User: Here are a target and a nanobody designed against it.

The target, a response regulatory domain-containing protein from Hyphomicrobiales: MNSDQPQQPMKILLVDDDPAEHLLLRRTLDKVDGPPLELDYVADIASAVESVKAGGIDIVFLDNRLVPNNDFRETAPQLREAGFIGPIGIISSDISGSYFQEFPEFGVDFRIGKSEIDRTTISFIIAEYTRNQLSDNCAEDFS

The starting nanobody: DVQLQASGGGSVQAGGSLRLSCVASQNLSDSNPMGWYRQVPGSQRERVALILRSLEIYAGSVEGRFTISRDNAKNSIYLQMNNLKPEDSAVYYCRAEADRDYWGQGTQVTVSS

In silico complex, binder last:
């Protein structure tokens, strides 16, 4: 019976030291069907920590290389220590490093390459983390 | 119509490893999301791991112990399960999204303490 998704705005925080990435992600989010997606942007981990402490952030998209930090293993724990309990995703231009397989151990929920951030992958991420679909009975059909 | 065949389940001692396989009857591209879910009797199915191109998503309870992978040439996804715990005991189902959701028949994983 739940053929329509309720409209619930979701706020994404982008943490990326390249402001061009902010514009690109905004344009991608505008292409996603469904309720509007709000986007906040900060350029460094200290600002991201303050944003999550202020509340209202549903998902964090965390750039792997945030100067001067080495990678997500230095930055993602700071968000968890600040009390953020929502999903954290690592975005990177290069996901070939073997250390990326460690991402779940640092409190990170998903990983994606920057070149693969588009309408399809964003829609999938949003659908997966939208609480308004929790009543769907995906477990019932074995046909 | 897509048919999914899951295999690789079995019984193992805590701390052990298993590798699950899921083969699709049709060629699916890496733009078709696939993944693993698990269900204990009397509970809802829960997400274990999903894959869509380079995007990998894991449930918090399995992070660091399980790895999903995809081999498009074999029309398959896999779930490598390490350091298994009794809480991981469940029927594991694979899922693929194409024109609609398709589910495999499941494979039983039993972890004994």
């Amino acid at each position: 019976m739940n053929s329509d998704q309720p409209q619930q705005p979701m706020k994404i925080l982008l943490v990326d030291d390249d402001p061009a990435e902010h514009l690109l992600l905004r344009r991608t989010l505008d292409k996603v069907d469904g309720p509007p997606l709000e986007l906040d942007y900060v350029a460094d981990i200290a600002s991201a920590v303050e944003s999550v402490k202020a509340g209202g952030i549903d998902i964090v998209f965390l750039d792997n290389r945030l100067v001067p930090n080495n990678d997500f293993r230095e930055t993602a724990p700071q968000l968890r220590e600040a009390g953020f309990i929502g999903p954290i995703g690592i975005i990177s231009s290069d996901i070939s490093g073997s250390y990326f397989q460690e991402f779940p151990e640092f409190g990170v929920d998903f990983r994606i390459g920057k070149s693969e951030i588009d309408r399809t992958t964003i829609s999938f991420i949003i659908a997966e983390y939208t609480r308004n679909q929790l009543s769907d009975n995906c477990a019932e059909d074995f046909s | 119509d897509v048919q999914l065949q899951a295999s690789g389940g079995g019984s193992v001692q805590a701390g052990g490893s298993l590798r699950l396989s899921c083969v699709a009857s049709q060629n699916l591209s890496d733009s078709n999301p696939m993944g693993w879910y698990r269900q204990v009797p009397g509970s809802q199915r829960e997400r274990v791991a999903l894959i869509l191109r380079s995007l990998e998503i894991y449930a918090g309870s399995v992070e660091g112990r399980f790895t999903i992978s995809r081999d498009n040439a074999k029309n398959s996804i896999y779930l490598q399960m390490n350091n298994l715990k009794p809480e991981d005991s469940a029927v594991y189902y694979c899922r693929a999204e194409a024109d609609r959701d398709y589910w495999g028949q499941g494979t039983q994983v039993t972890v004994s303490s």

Where do they meet?

Reply: Mostly at the nanobody's CDR2, which lies along the target strand from Asp109 to Gly113 and against the helix bearing Phe124, Ile125, Glu128 and Tyr129. The target's Phe103 and Pro104 flank one end of the site, and its Glu116 and Asp118 the other. Numbering is sequential along each chain, not an antibody scheme. All structures and binding changes here are computed, with none measured in the lab.

User: What does Arg53Gln do to the nanobody?

Reply: Predicted affinity falls. In CDR2, Arg53 rests against the target's Glu116 and forms a salt bridge with Asp118. Neutral glutamine only grazes these residues and Thr121, so the lost charge pairing is a likely cause. The starting sequence remains the working design.

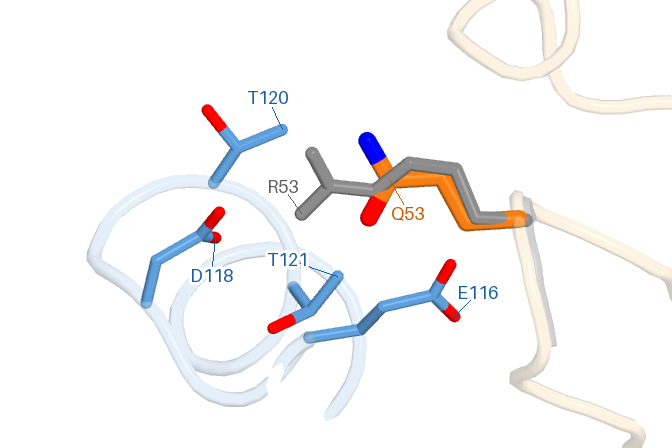
Arg53Gln near the target's Glu116, Asp118 and Thr121, with the old side chain gray, the new one orange and target residues blue. Here and below, any dashes link polar atoms that lie close in one sampled model; the text follows the consensus of the predictions, so the two can differ.

User: How about Arg53Ile together with Ser54Asp?

Reply: The pair is predicted to be severely damaging. No reliable binding arrangement emerges, so the new contacts are unknown. Ser54 normally hydrogen-bonds to the target's Glu116 and the backbone of Gly113. Removing a positive charge while adding a negative one probably suits this acidic patch poorly, though the blame cannot be divided here.

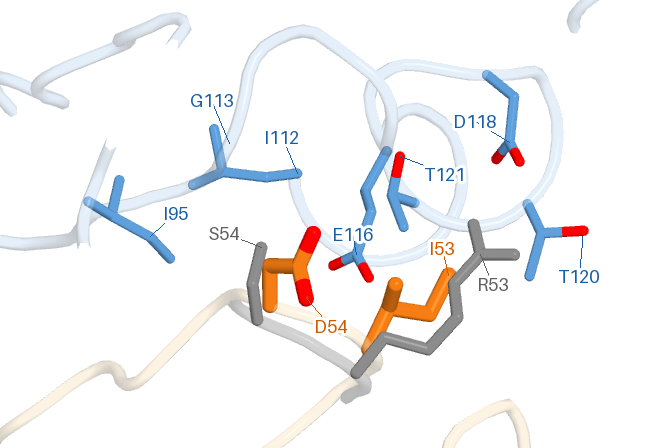
Arg53Ile and Ser54Asp, laid onto the earlier design's pose, near the target's Gly113, Glu116 and Asp118.

User: And Ser54Asp alone?

Reply: The predicted effect is negative, though less so. Serine's hydrogen bonds give way to a negative charge close to the target's Glu116. The nanobody's Arg53 gains a salt bridge to Glu116, but its residues 55 to 57 lose contacts along the target strand. Repulsion may be unsettling the loop.

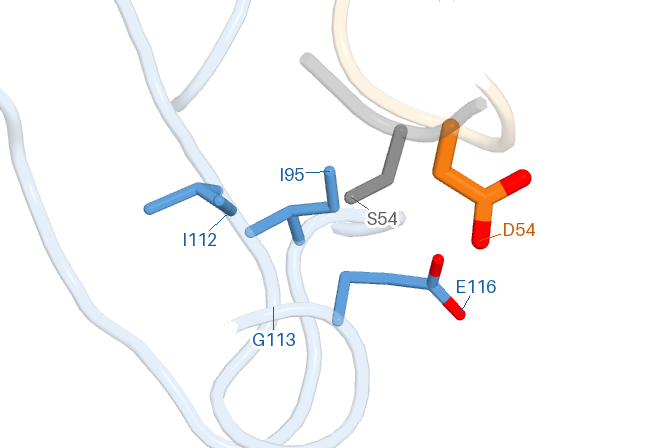
Ser54Asp beside the target's Ile112, Gly113 and Glu116.

User: What happens with Arg53Asn?

Reply: Predicted affinity falls sharply, and the nanobody cannot be placed with confidence. Short, neutral asparagine cannot replace arginine's salt bridge to the target's Asp118, but why it fares so much worse than glutamine is unclear.

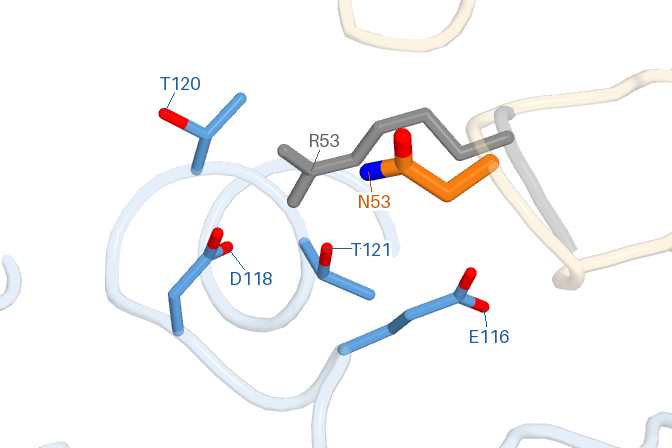
Arg53Asn with the target's Glu116, Asp118 and Thr121.

User: What about Arg53Tyr?

Reply: It is predicted to be damaging. The ring settles against the target's Thr121, abandoning Glu116 and Asp118, and the same strand contacts disappear as with Ser54Asp. The new packing apparently does not make up for those losses.

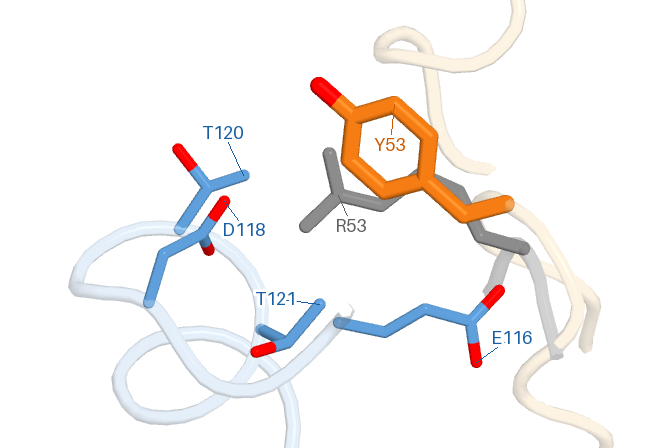
Arg53Tyr near the target's Glu116, Asp118 and Thr121.

User: Further along CDR2, what does Tyr58Glu do?

Reply: Predicted affinity rises, and this variant becomes the working design. Like tyrosine, glutamate lies against the target's Phe103 and Pro104 and makes a backbone hydrogen bond with Asp109. The nanobody's Glu56 now also touches Phe103, perhaps because the loop seats differently, but the contacts at 58 itself do not explain the gain.

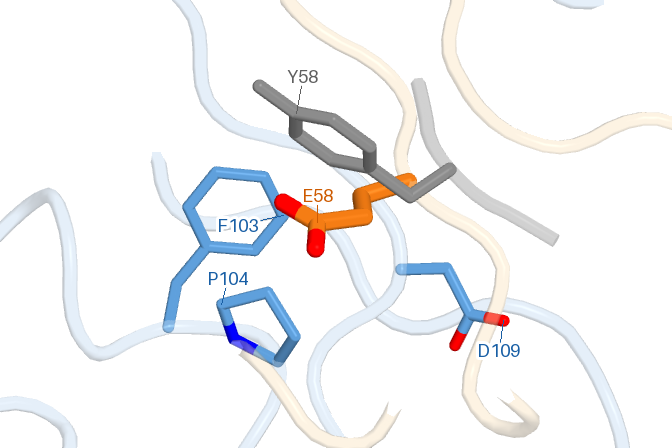
Tyr58Glu with the target's Phe103, Pro104 and Asp109.

User: How does Arg53His fare on that background?

Reply: Its predicted effect is negative, so arginine stays. Both side chains touch the target's Glu116, leaving no obvious lost contact. Histidine is shorter and mostly uncharged, which may make it a poorer partner for this acidic patch.

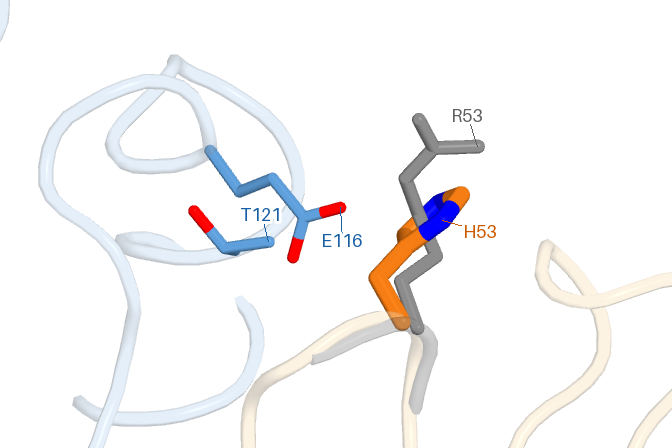
Arg53His near the target's Glu116 and Thr121.

User: And Glu97Tyr, in CDR3?

Reply: This change is predicted to be strongly advantageous and joins the working design. Glu97 puts a negative charge near the target's Glu128. Tyrosine instead hydrogen-bonds to Glu128 and lies against Phe124 and Phe142. The nanobody shifts, and its framework Arg47 gains a hydrogen bond to the Glu128 backbone. Relief of repulsion and added packing probably both contribute.

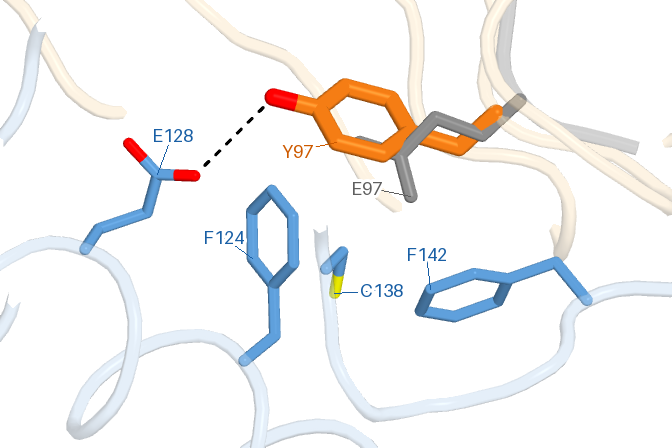
Glu97Tyr with the target's Phe124, Glu128 and Phe142.

User: What does Tyr97Leu do?

Reply: Predicted affinity falls relative to tyrosine, which is kept. Leucine still reaches the target's Phe124 but loses Phe142 and the hydrogen bond to Glu128. Neither residue is charged, so the position seems to want more than the removal of an acid, perhaps a broad ring.

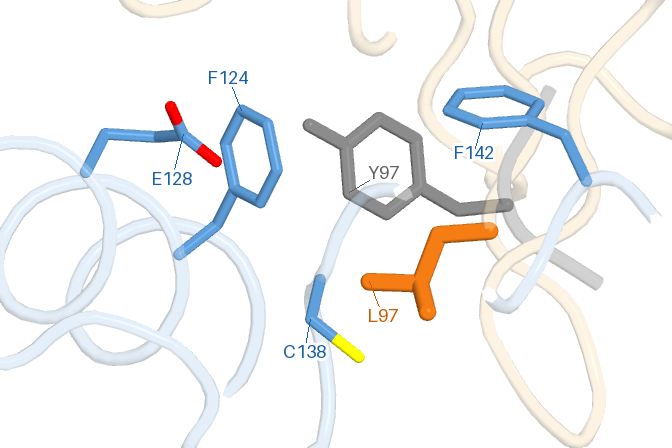
Tyr97Leu with the target's Phe124, Glu128 and Phe142.

User: What if position 58 is changed back, with Glu58Tyr?

Reply: The predicted effect is strongly negative, and glutamate stays. Position 58 keeps the same target partners, but the nanobody shifts. Its Glu56 loses the target's Phe103, and its Arg47 trades the hydrogen bond to the Glu128 backbone for simple packing. Glutamate is thus favored in both backgrounds, possibly through how the whole nanobody sits.

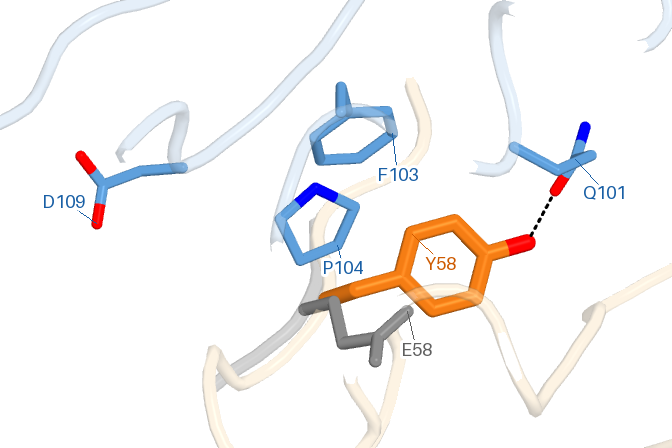
Glu58Tyr with the target's Phe103, Pro104 and Asp109.

User: How do Glu56Leu and Tyr97Phe fare together?

Reply: Predicted affinity rises, and both enter the working design. In CDR2, Leu56 gives up glutamate's salt bridge to the target's Arg111 but keeps the backbone hydrogen bond to it and the packing against Phe103 and Arg111. Phe97 retains Phe124 while losing Phe142 and the hydrogen bond to Glu128.

Those losses do not explain an improvement. Leucine may suit the greasy surface of Phe103 and the Arg111 stem, but neither change is tested alone, so neither can take the credit.

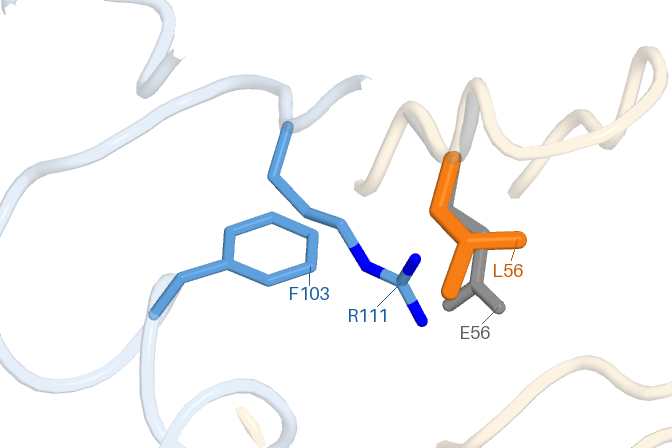
Glu56Leu against the target's Phe103 and Arg111.

User: What about Leu55Lys?

Reply: It is predicted to be highly damaging, with no dependable model of the complex. In CDR2, Leu55 nestles among the target's Phe110, Ile112, Phe124 and Ile125. Burying a charge in such a hydrophobic pocket is costly, which is the likely explanation.

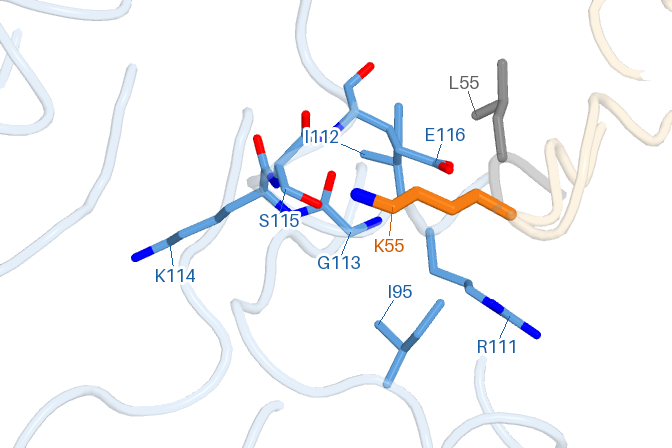
Leu55Lys, laid onto the earlier design's pose, near the target's Arg111, Ile112 and Gly113.

User: And Leu56Phe combined with Phe97Val?

Reply: Predicted affinity falls, so neither is kept. Phe56 has the same partners as leucine, while the small Val97 loses the target's Phe124 and finds no stable replacement. The nanobody's Arg95 gains a salt bridge to the target's Glu128, and its Ile57 loses contact with that residue. The missing ring at 97 is a plausible cause, but this variant does not isolate it.

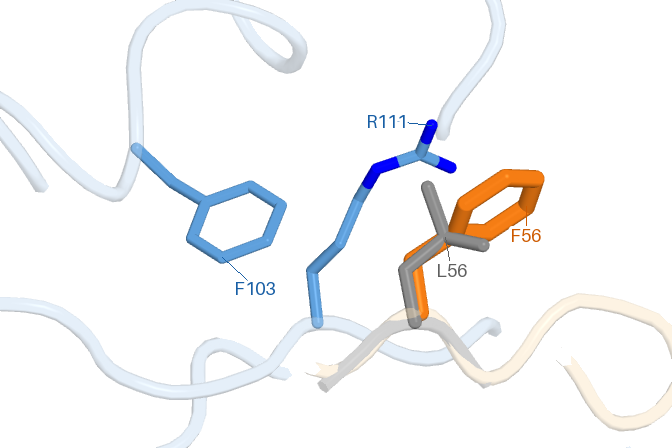
Leu56Phe against the target's Phe103 and Arg111.

User: What does Ile57Ser do?

Reply: The predicted effect is very negative. In CDR2, Ile57 fits against the target's Phe110, Glu128 and Tyr129. Serine swaps that packing for hydrogen bonds to Tyr129 and the Asp109 backbone. The nanobody's Arg47 and Phe97 each pick up a contact, while its Arg53 leaves the target's Glu116. The new hydrogen bonds appear to be a poor substitute for hydrophobic bulk.

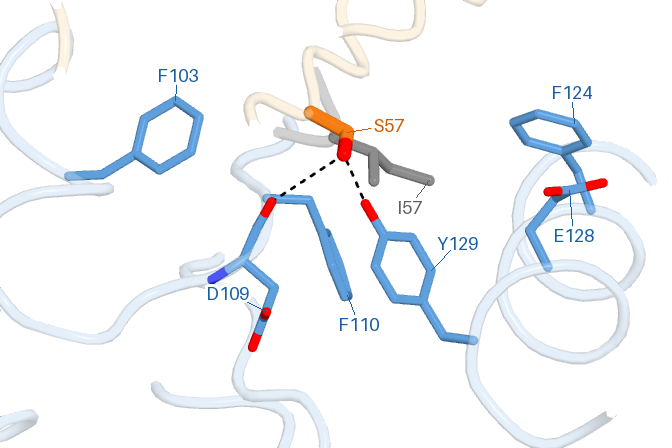
Ile57Ser among the target's Asp109, Phe110, Glu128 and Tyr129.

User: And Pro33Asn, in CDR1?

Reply: Predicted affinity falls steeply, so proline stays. Asparagine still touches the target's Phe124, as proline does, but the nanobody shifts. Its Phe97 loses Phe124, and its Arg47 loses the hydrogen bond to the Glu128 backbone. Proline's rigid, nonpolar ring may help hold these parts in position.

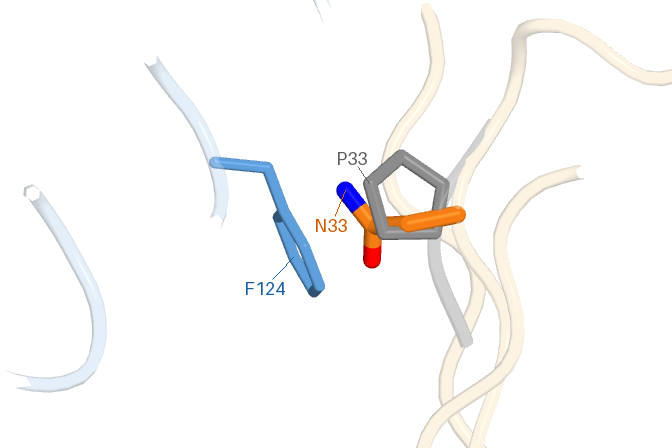
Pro33Asn beside the target's Phe124.

User: Which design comes out best overall?

Reply: The one carrying Glu56Leu, Tyr58Glu and Glu97Phe relative to the start. Its predicted affinity is much higher, and its interface is modelled with confidence.

Its sequence: DVQLQASGGGSVQAGGSLRLSCVASQNLSDSNPMGWYRQVPGSQRERVALILRSLLIEAGSVEGRFTISRDNAKNSIYLQMNNLKPEDSAVYYCRAFADRDYWGQGTQVTVSS

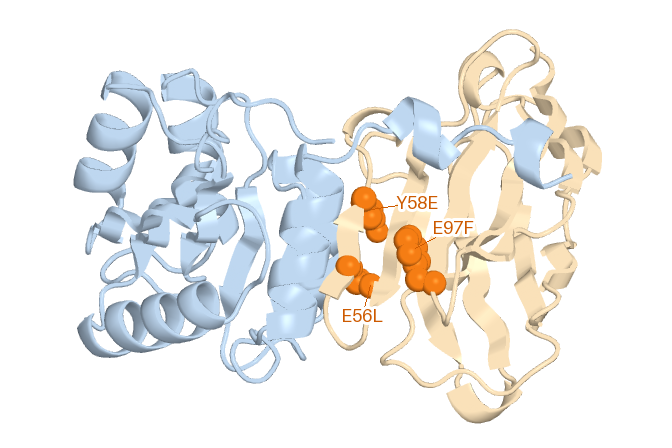
The whole final complex, with the target pale blue, the nanobody pale orange and side chains that differ from the start as orange spheres.

User: So what does this target want from a binder?

Reply: The predictions favor a CDR2 that pairs with the target strand through its backbone and fills the neighboring hydrophobic surface. That means Leu55 in the pocket of Phe110, Ile112, Phe124 and Ile125, and Ile57 against Phe110 and Tyr129. The nanobody's Pro33, Leu50, Leu52 and an aromatic residue at 97 cover the target's Phe124, while its Arg47 pairs with Glu128, although positions 47, 50 and 52 are untested.

At the target's Glu116 and Asp118, the predictions prefer the nanobody's positively charged Arg53 and small, hydrogen-bonding Ser54. Near the target's Phe103, they favor glutamate over tyrosine at 58 and accommodate leucine at 56, whose separate contribution is unknown.

They argue against acids at 54 or 97, where the target's Glu116 and Glu128 lie close, and against a buried charge at 55, a small polar residue at 57, or giving up Arg53 or Pro33.